The starting design was a 77-residue helical minibinder, modelled against a bacterial alpha-D-phosphohexomutase alpha/beta/alpha domain-containing protein.

Target sequence: MDQSIFRAYDIRGKYPSQINAETVREVMPTIVKALAMPPKSPKTVVLGHDARLSSPELYEACIEALGKEKGVRVMQAGLITTPMLYFLVNKHKAAGGMVVTASHNPKEYNGLKMVRAGAIPVSGKDVLARMPKNGK

Starting sequence: SVYPKELYENAARWQIKIFTELLDTGEYIKYAGEIDSNAFLEMLLDSLEEMKEQNKGNKEILKKIEELEKKAKELMQ

Co-folded model of the target and the binder:
């Protein structure tokens, strides 16, 4: 896995060479840890995506990977923007959220913007620091 | 296009309705998380530009987006 995808503010890279469905499956358990979700159950995670060509595949990979996480309930928001992610996480008091997006990057890029409860941003570096392979 | 045109239109209508209510009431501050209100409004303006591209064939939606852009700019300090 190309570790350069773990950025200061998000996970981001070129699709499919750096970011793809397999990348999503590999990182999702660590993302869930990085959300620092409260112990209550179910832990609702809001999930959405932008309009990029690669977003539907990555979104479906996120749904599948989150479905394997114990106690996680996925709220599928569909096609949304980042401000809507913030709104939904706070309105529903969700444990966290993600949107498949690369903001204004070139069309071949994609990624994951992540927030924890309260819509507090989670950095790609926070995820990298928790990856099983990166510090040990 | 990745999705049917109607899916883009429905997503836009939903978000426009929510953002219009949040801006009209000032409640967007409650839902912005830890970012400041100007940063949220800038992010909203960027998102509205993306929505215009996704819906460029729909004059009704474009008009509503432009109204929302105007409101967001008026709220910035």
């Amino acid at each position: 896995m190309d570790q350069s995808i773990f950025r200061a503010y998000d996970i981001r890279g070129k699709y499919p060479s750096q970011i793809n469905a397999e990348t999503v499956r590999e990182v999702m358990p660590t993302i869930v840890k990085a959300l620092a979700m409260p112990p209550k159950s179910p832990k609702t995670v809001v999930l959405g995506h932008d309009a990029r060509l690669s977003s539907p595949e990555l979104y479906e990979a996120c749904i599948e990977a989150l479905g394997k996480e114990k106690g996680v309930r996925v709220m599928q928001a569909g096609l949304i923007t980042t401000p809507m992610l913030y709104f939904l996480v706070n309105k529903h008091k969700a444990a966290g959220g993600m949107v498949v997006t690369a903001s204004h990057n070139p069309k071949e890029y994609n990624g994951l913007k992540m927030v924890r409860a309260g819509a507090i941003p989670v950095s790609g570096k926070d995820v990298l620091a928790r990856m099983p392979k990166n510090g040990k | 296009s990745v999705y049917p045109k109607e899916l883009y239109e429905n997503a836009a209508r939903w978000q426009i309705k929510i953002f219009t209510e949040l801006l009209d009431t000032g409640e967007y501050i409650k839902y912005a998380g830890e970012i400041d209100s100007n940063a949220f409004l800038e992010m909203l303006l960027d998102s509205l530009e993306e929505m215009k591209e996704q819906n460029k064939g729909n004059k009704e939606i474009l008009k509503k987006i432009e109204e929302l852009e105007k409101k967001a700019k008026e709220l910035m300090q």

The binder's first helix lay along target residues L79 to L88, with its Q15 hydrogen-bonded to target T81 among mostly hydrophobic contacts. The second helix placed Y31 against target F87, N90 and K91, while the third covered target T81, T82, P83 and Y86. All structures and binding effects described here came from computation rather than experiment. Each mutant was built on the incumbent, the best design up to that point, and compared with it.

## Positions 3 and 15

With Y to I at position 3 and Q to N at position 15, the binder was expected to bind less tightly. In the N-terminal loop, Y3 had touched target P56 and hydrogen-bonded to H49, whereas isoleucine met A51 instead. In the first helix, the shorter N15 kept one hydrogen bond to target T81 but lost the bond to its backbone and the contact with I80. Either change could have been responsible, and neither was kept.

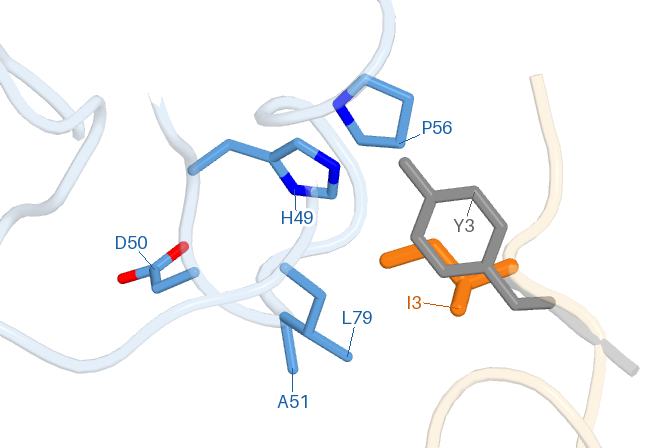
Y to I at position 3 near target H49, A51 and P56, with the old side chain gray, the new one orange and target residues blue. The close-ups each come from a single predicted structure, whose polar contacts are dashed; only those that persist from model to model count as bonds in the text.

## Position 35

Taken on its own, I to L at position 35 was predicted to favor binding. This loop residue rested against target Y86 before and after. Leucine branches farther from the backbone and may have fitted the ring more comfortably, although the contacts did not reveal why it helped. The mutant became the incumbent.

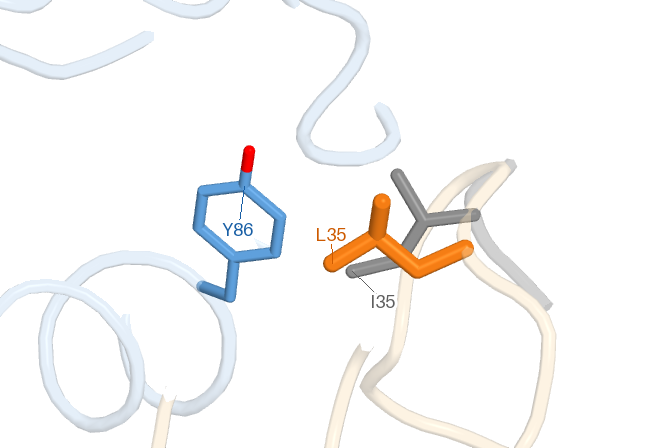
I to L at position 35, beside target Y86.

## Positions 22 and 47

When L to I at position 22 and S to D at position 47 were introduced, predicted affinity fell sharply. Position 22, in the first helix, still touched target F87. In the third helix, D47 stayed against target T81 and P83 and gained a hydrogen bond to T81. Burying a carboxylate may have cost more than that bond returned, but the changes were not separated. Both were discarded.

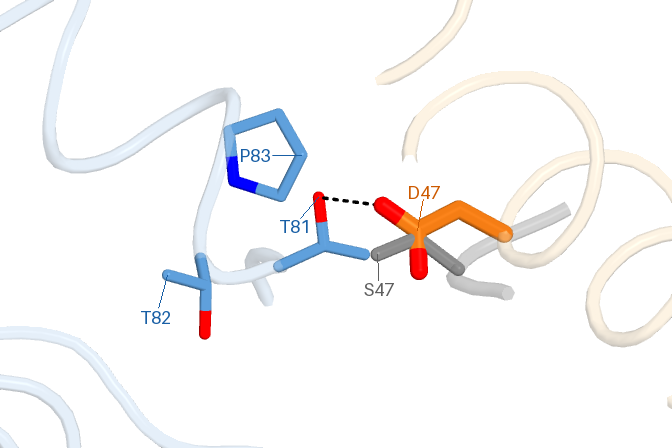
S to D at position 47, with target T81, T82 and P83.

## Position 19

With F to M at position 19, the binder was expected to bind far less tightly. From the first helix, phenylalanine had covered target P83 and M84; methionine touched T81 and M84. A flexible chain was probably a poor substitute for the broad, rigid ring, and F19 stayed.

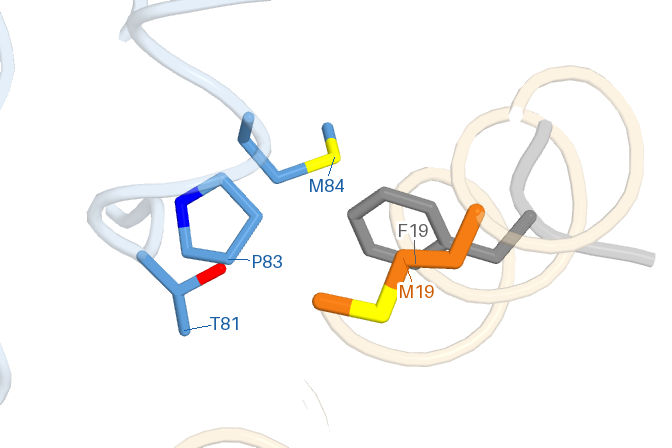
F to M at position 19, with target T81, P83 and M84.

## Positions 2 and 54

Taken together, V to P at position 2 and Q to N at position 54 were predicted to favor binding. P2 kept target L53 but not P56, and N54, in the third helix, largely withdrew from target A51. Binder E50 also came near the like-charged target D50. These contacts did not explain the gain, though proline may have stiffened the N-terminal loop. Both changes were carried forward.

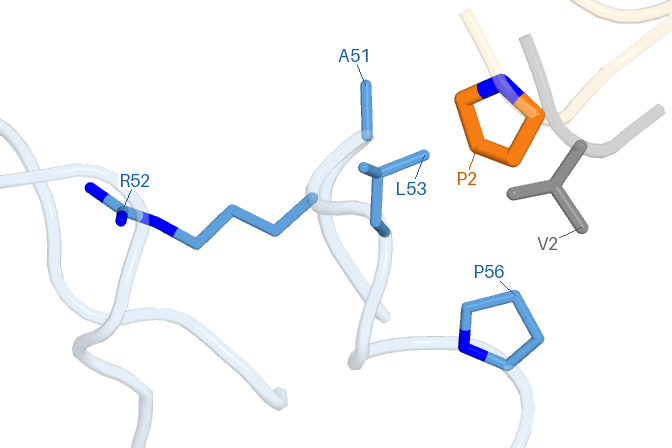
V to P at position 2, near target L53 and P56.

## Position 34

When E to G at position 34 was introduced, predicted affinity held about level. The loop glutamate had leaned on target I120, which glycine scarcely reached, suggesting that this contact contributed little. The incumbent was retained.

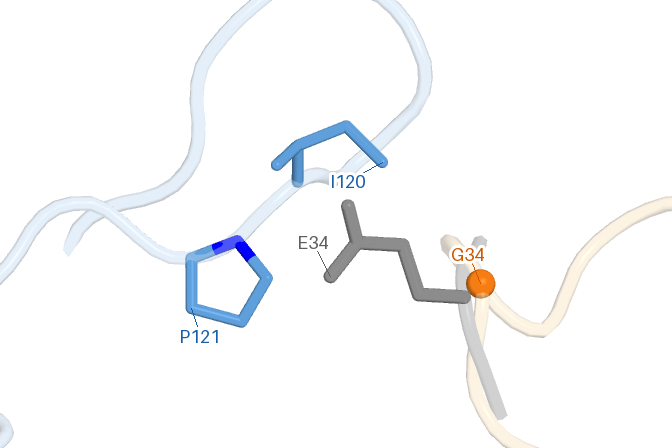
E to G at position 34, near target I120 and P121.

## Position 43

With M to F at position 43, the binder was expected to bind less tightly. Methionine had extended from the third helix across target T82, P83 and Y86. Phenylalanine missed T82, and binder L44 lost its contact with target P83. The rigid ring seemed less able to follow this surface, and M43 remained.

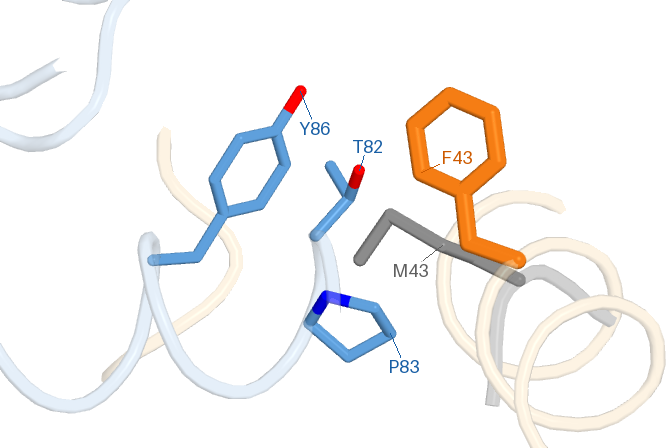
M to F at position 43, with target T82, P83 and Y86.

## Position 44

On its own, L to F at position 44 was predicted to disfavor binding strongly. Both residues met target P83 from the third helix, but binder Y31 lost its backbone hydrogen bond to target N90. The larger ring may have disturbed the arrangement of the helices. The change was dropped.

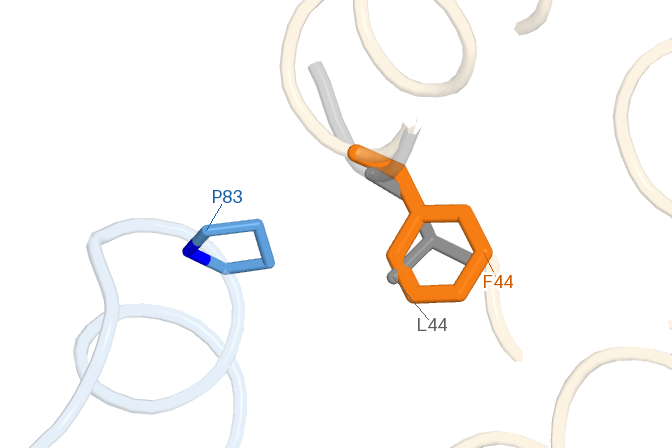
L to F at position 44, beside target P83.

## Position 47

When S to G at position 47 was introduced, predicted affinity rose. Serine had sat against target T81 and P83, whereas glycine only grazed T81. Glycine usually destabilizes a helix, but here it may have relieved crowding or avoided burying a polar group. This mutant became the incumbent.

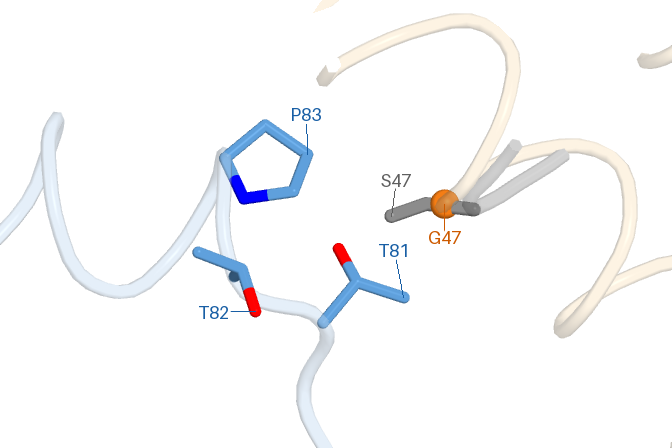
S to G at position 47, with target T81, T82 and P83.

## Lysine at position 2

With P to K at position 2, the binder was expected to bind about as tightly. In the incumbent, proline touched target L53 and P56, while lysine found no consistent partner. Those peripheral contacts therefore seemed dispensable, although P2 was kept.

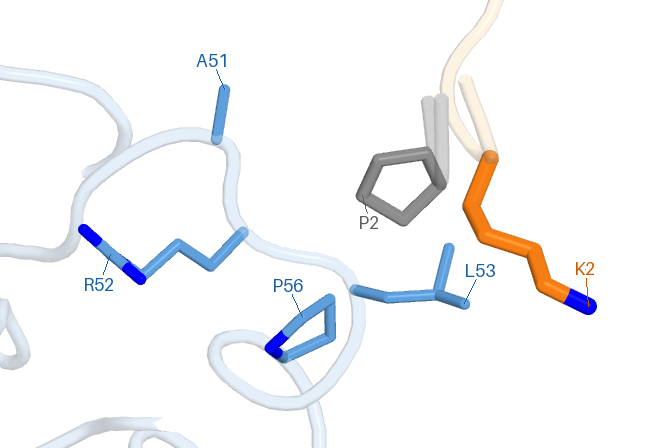
P to K at position 2, near target L53 and P56.

## Glutamine at position 2

Taken alone, P to Q at position 2 appeared neutral for predicted binding. Glutamine preserved the contacts with target L53 and P56 and added a hydrogen bond to the backbone of R52. Competition from water may have left that bond worth little, and the incumbent stood.

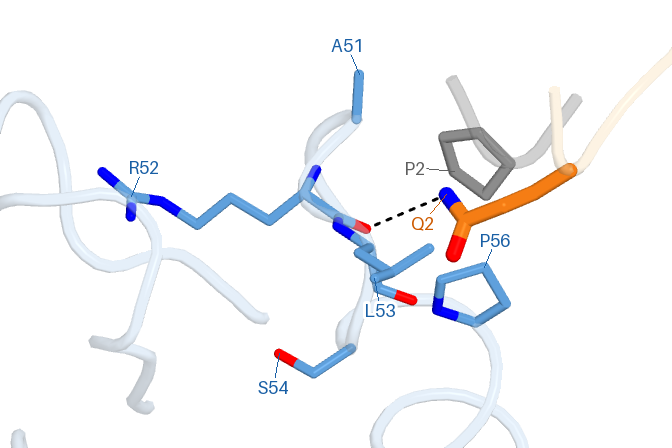
P to Q at position 2, near target R52, L53 and P56.

## Positions 35 and 54

When L to F at position 35 and N to D at position 54 were introduced, predicted affinity fell. F35 still lay against target Y86 and D54 still brushed target A51, but binder L44 parted from target P83. Either the added bulk in the loop or the new charge in the third helix could have been at fault. Neither was adopted.

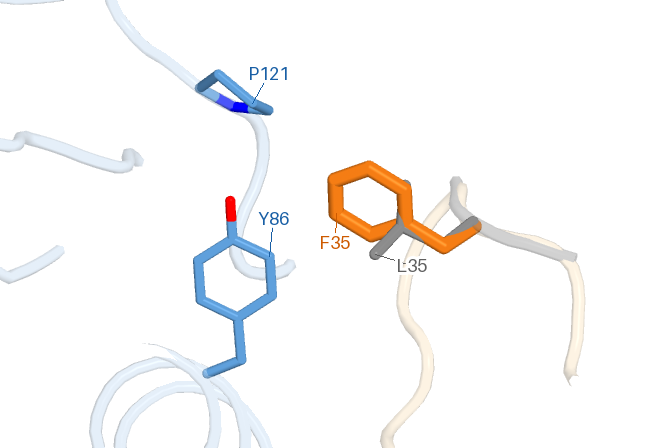
L to F at position 35, with target Y86 and P121.

## Tyrosine at position 43

With M to Y at position 43, the binder was expected to bind much less tightly. Of methionine's three target partners, tyrosine retained only Y86, giving up T82 and P83. As with phenylalanine, the ring probably fitted poorly, and the hydroxyl may have worsened the mismatch. Methionine was retained.

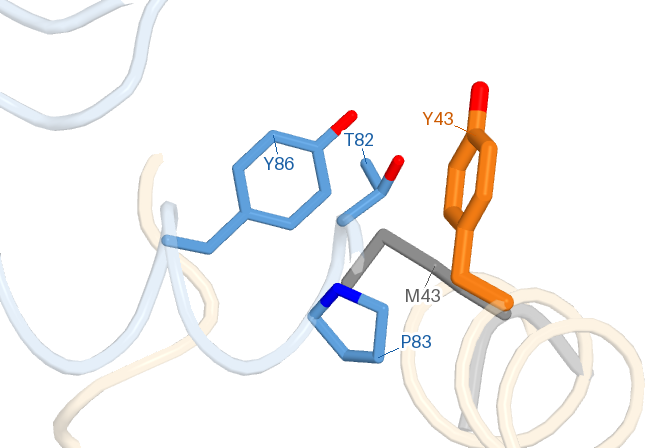
M to Y at position 43, with target T82, P83 and Y86.

## Position 30

By itself, K to V at position 30 was predicted to leave binding essentially unchanged. Both residues made only glancing contact with target N90 from the second helix, so neither length nor charge seemed important here. K30 stayed.

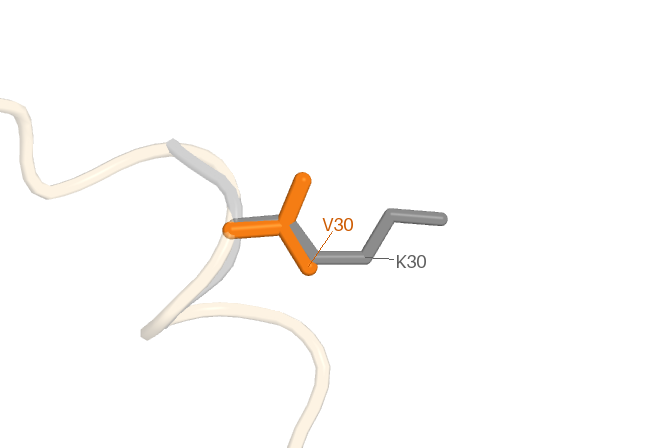
K to V at position 30, with no target residue close enough to be drawn.

## Glutamine at position 34

When E to Q at position 34 was introduced, computed affinity held. Glutamine lay against target I120 as glutamate had. Together with the glycine mutant, this suggested that the loop needed no negative charge here. The incumbent was unchanged.

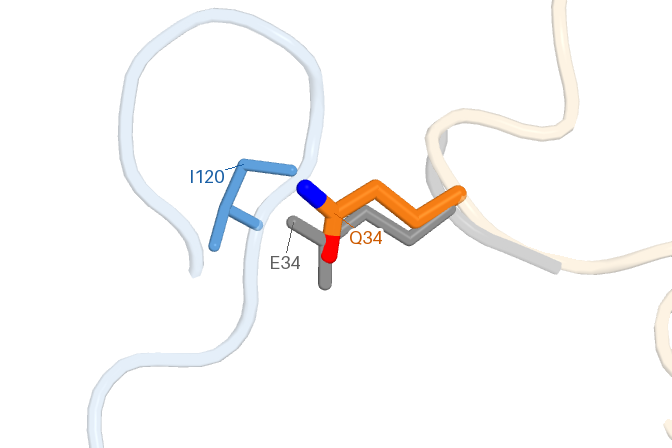
E to Q at position 34, beside target I120.

## Asparagine at position 47

With G to N at position 47, the binder was expected to bind far less tightly. Where glycine had hardly met the target, asparagine pressed against T81 and P83 and hydrogen-bonded to the backbone of T82. The result echoed the aspartate-containing mutant and suggested that this site had too little room for a polar side chain, even one with a bonding partner. G47 was kept.

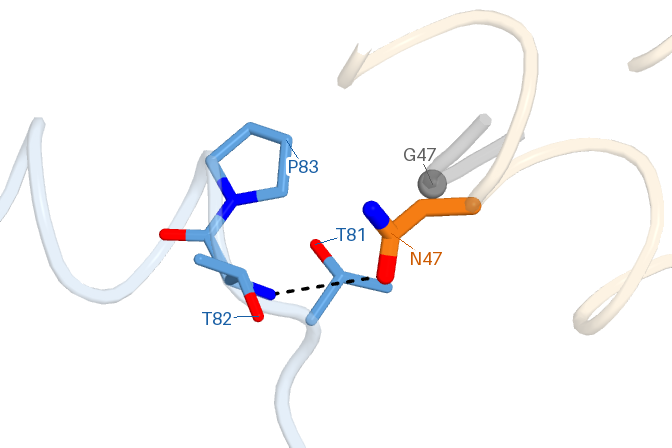
G to N at position 47, with target T81, T82 and P83.

## Position 19 revisited

Taken on its own in the newer incumbent, F to M at position 19 was again predicted to disfavor binding, though less severely. Methionine now retained target P83 and M84, but binder Y8 lost target A51 and binder W14 lost target L88. The ring may have helped seat the first helix as a whole, and it was left in place.

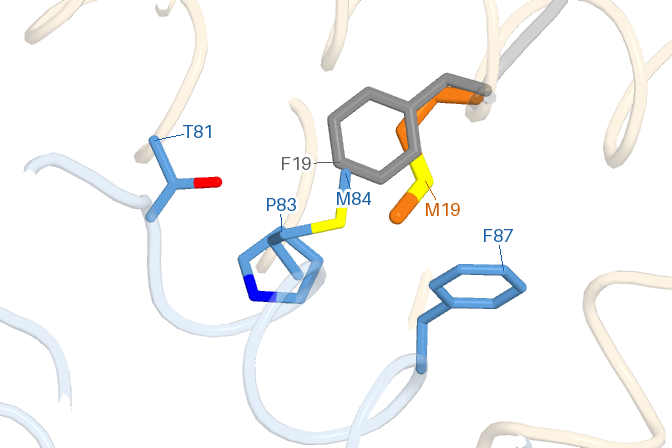
F to M at position 19, with target T81, P83, M84 and F87.

## Glutamine at position 43

When M to Q at position 43 was introduced, predicted affinity fell. Glutamine touched and hydrogen-bonded to target Y86 but lost T82 and P83, and binder L44 also left target P83. Because glutamine resembles methionine in length and flexibility, the site appeared to require nonpolar character as well. The change was not kept.

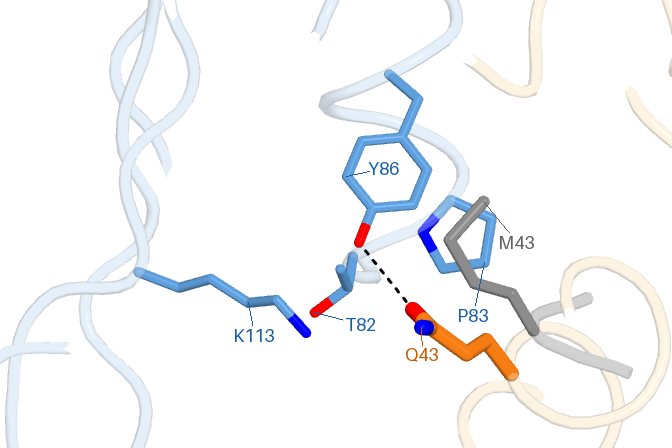
M to Q at position 43, with target T82, P83, Y86 and K113.

## The resulting design

The best design combined V to P at position 2, I to L at position 35, S to G at position 47 and Q to N at position 54. It was predicted to bind far better than the starting design, and its interface was modelled with confidence.

Final sequence: SPYPKELYENAARWQIKIFTELLDTGEYIKYAGELDSNAFLEMLLDGLEEMKENNKGNKEILKKIEELEKKAKELMQ

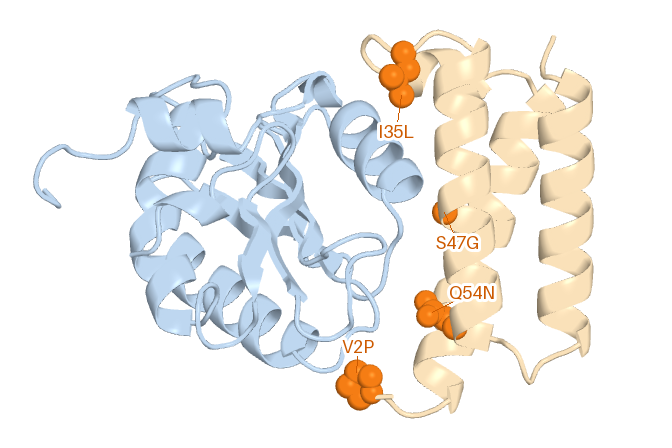
The final complex, with the target pale blue, the binder pale orange and side chains that differ from the start shown as orange spheres.

The predictions favored a closely fitted, largely hydrophobic cover over target T81 to F87. On the binder, this meant an aromatic ring at position 19, flexible nonpolar methionine at 43, leucines at 35 and 44, and glycine at 47 facing target T81. Binder W14, I18, L22 and Y31 extended the packing, and Q15 hydrogen-bonded to target L79 and T81, although none of these five was changed alone. Binder positions 2, 30 and 34 tolerated the single changes tried. The predictions argued against rings at 43 or 44, methionine at 19, and larger polar residues at 47. New hydrogen bonds from positions 2, 43 and 47 came with no predicted gain, suggesting that fit mattered more at this site than added polar contacts.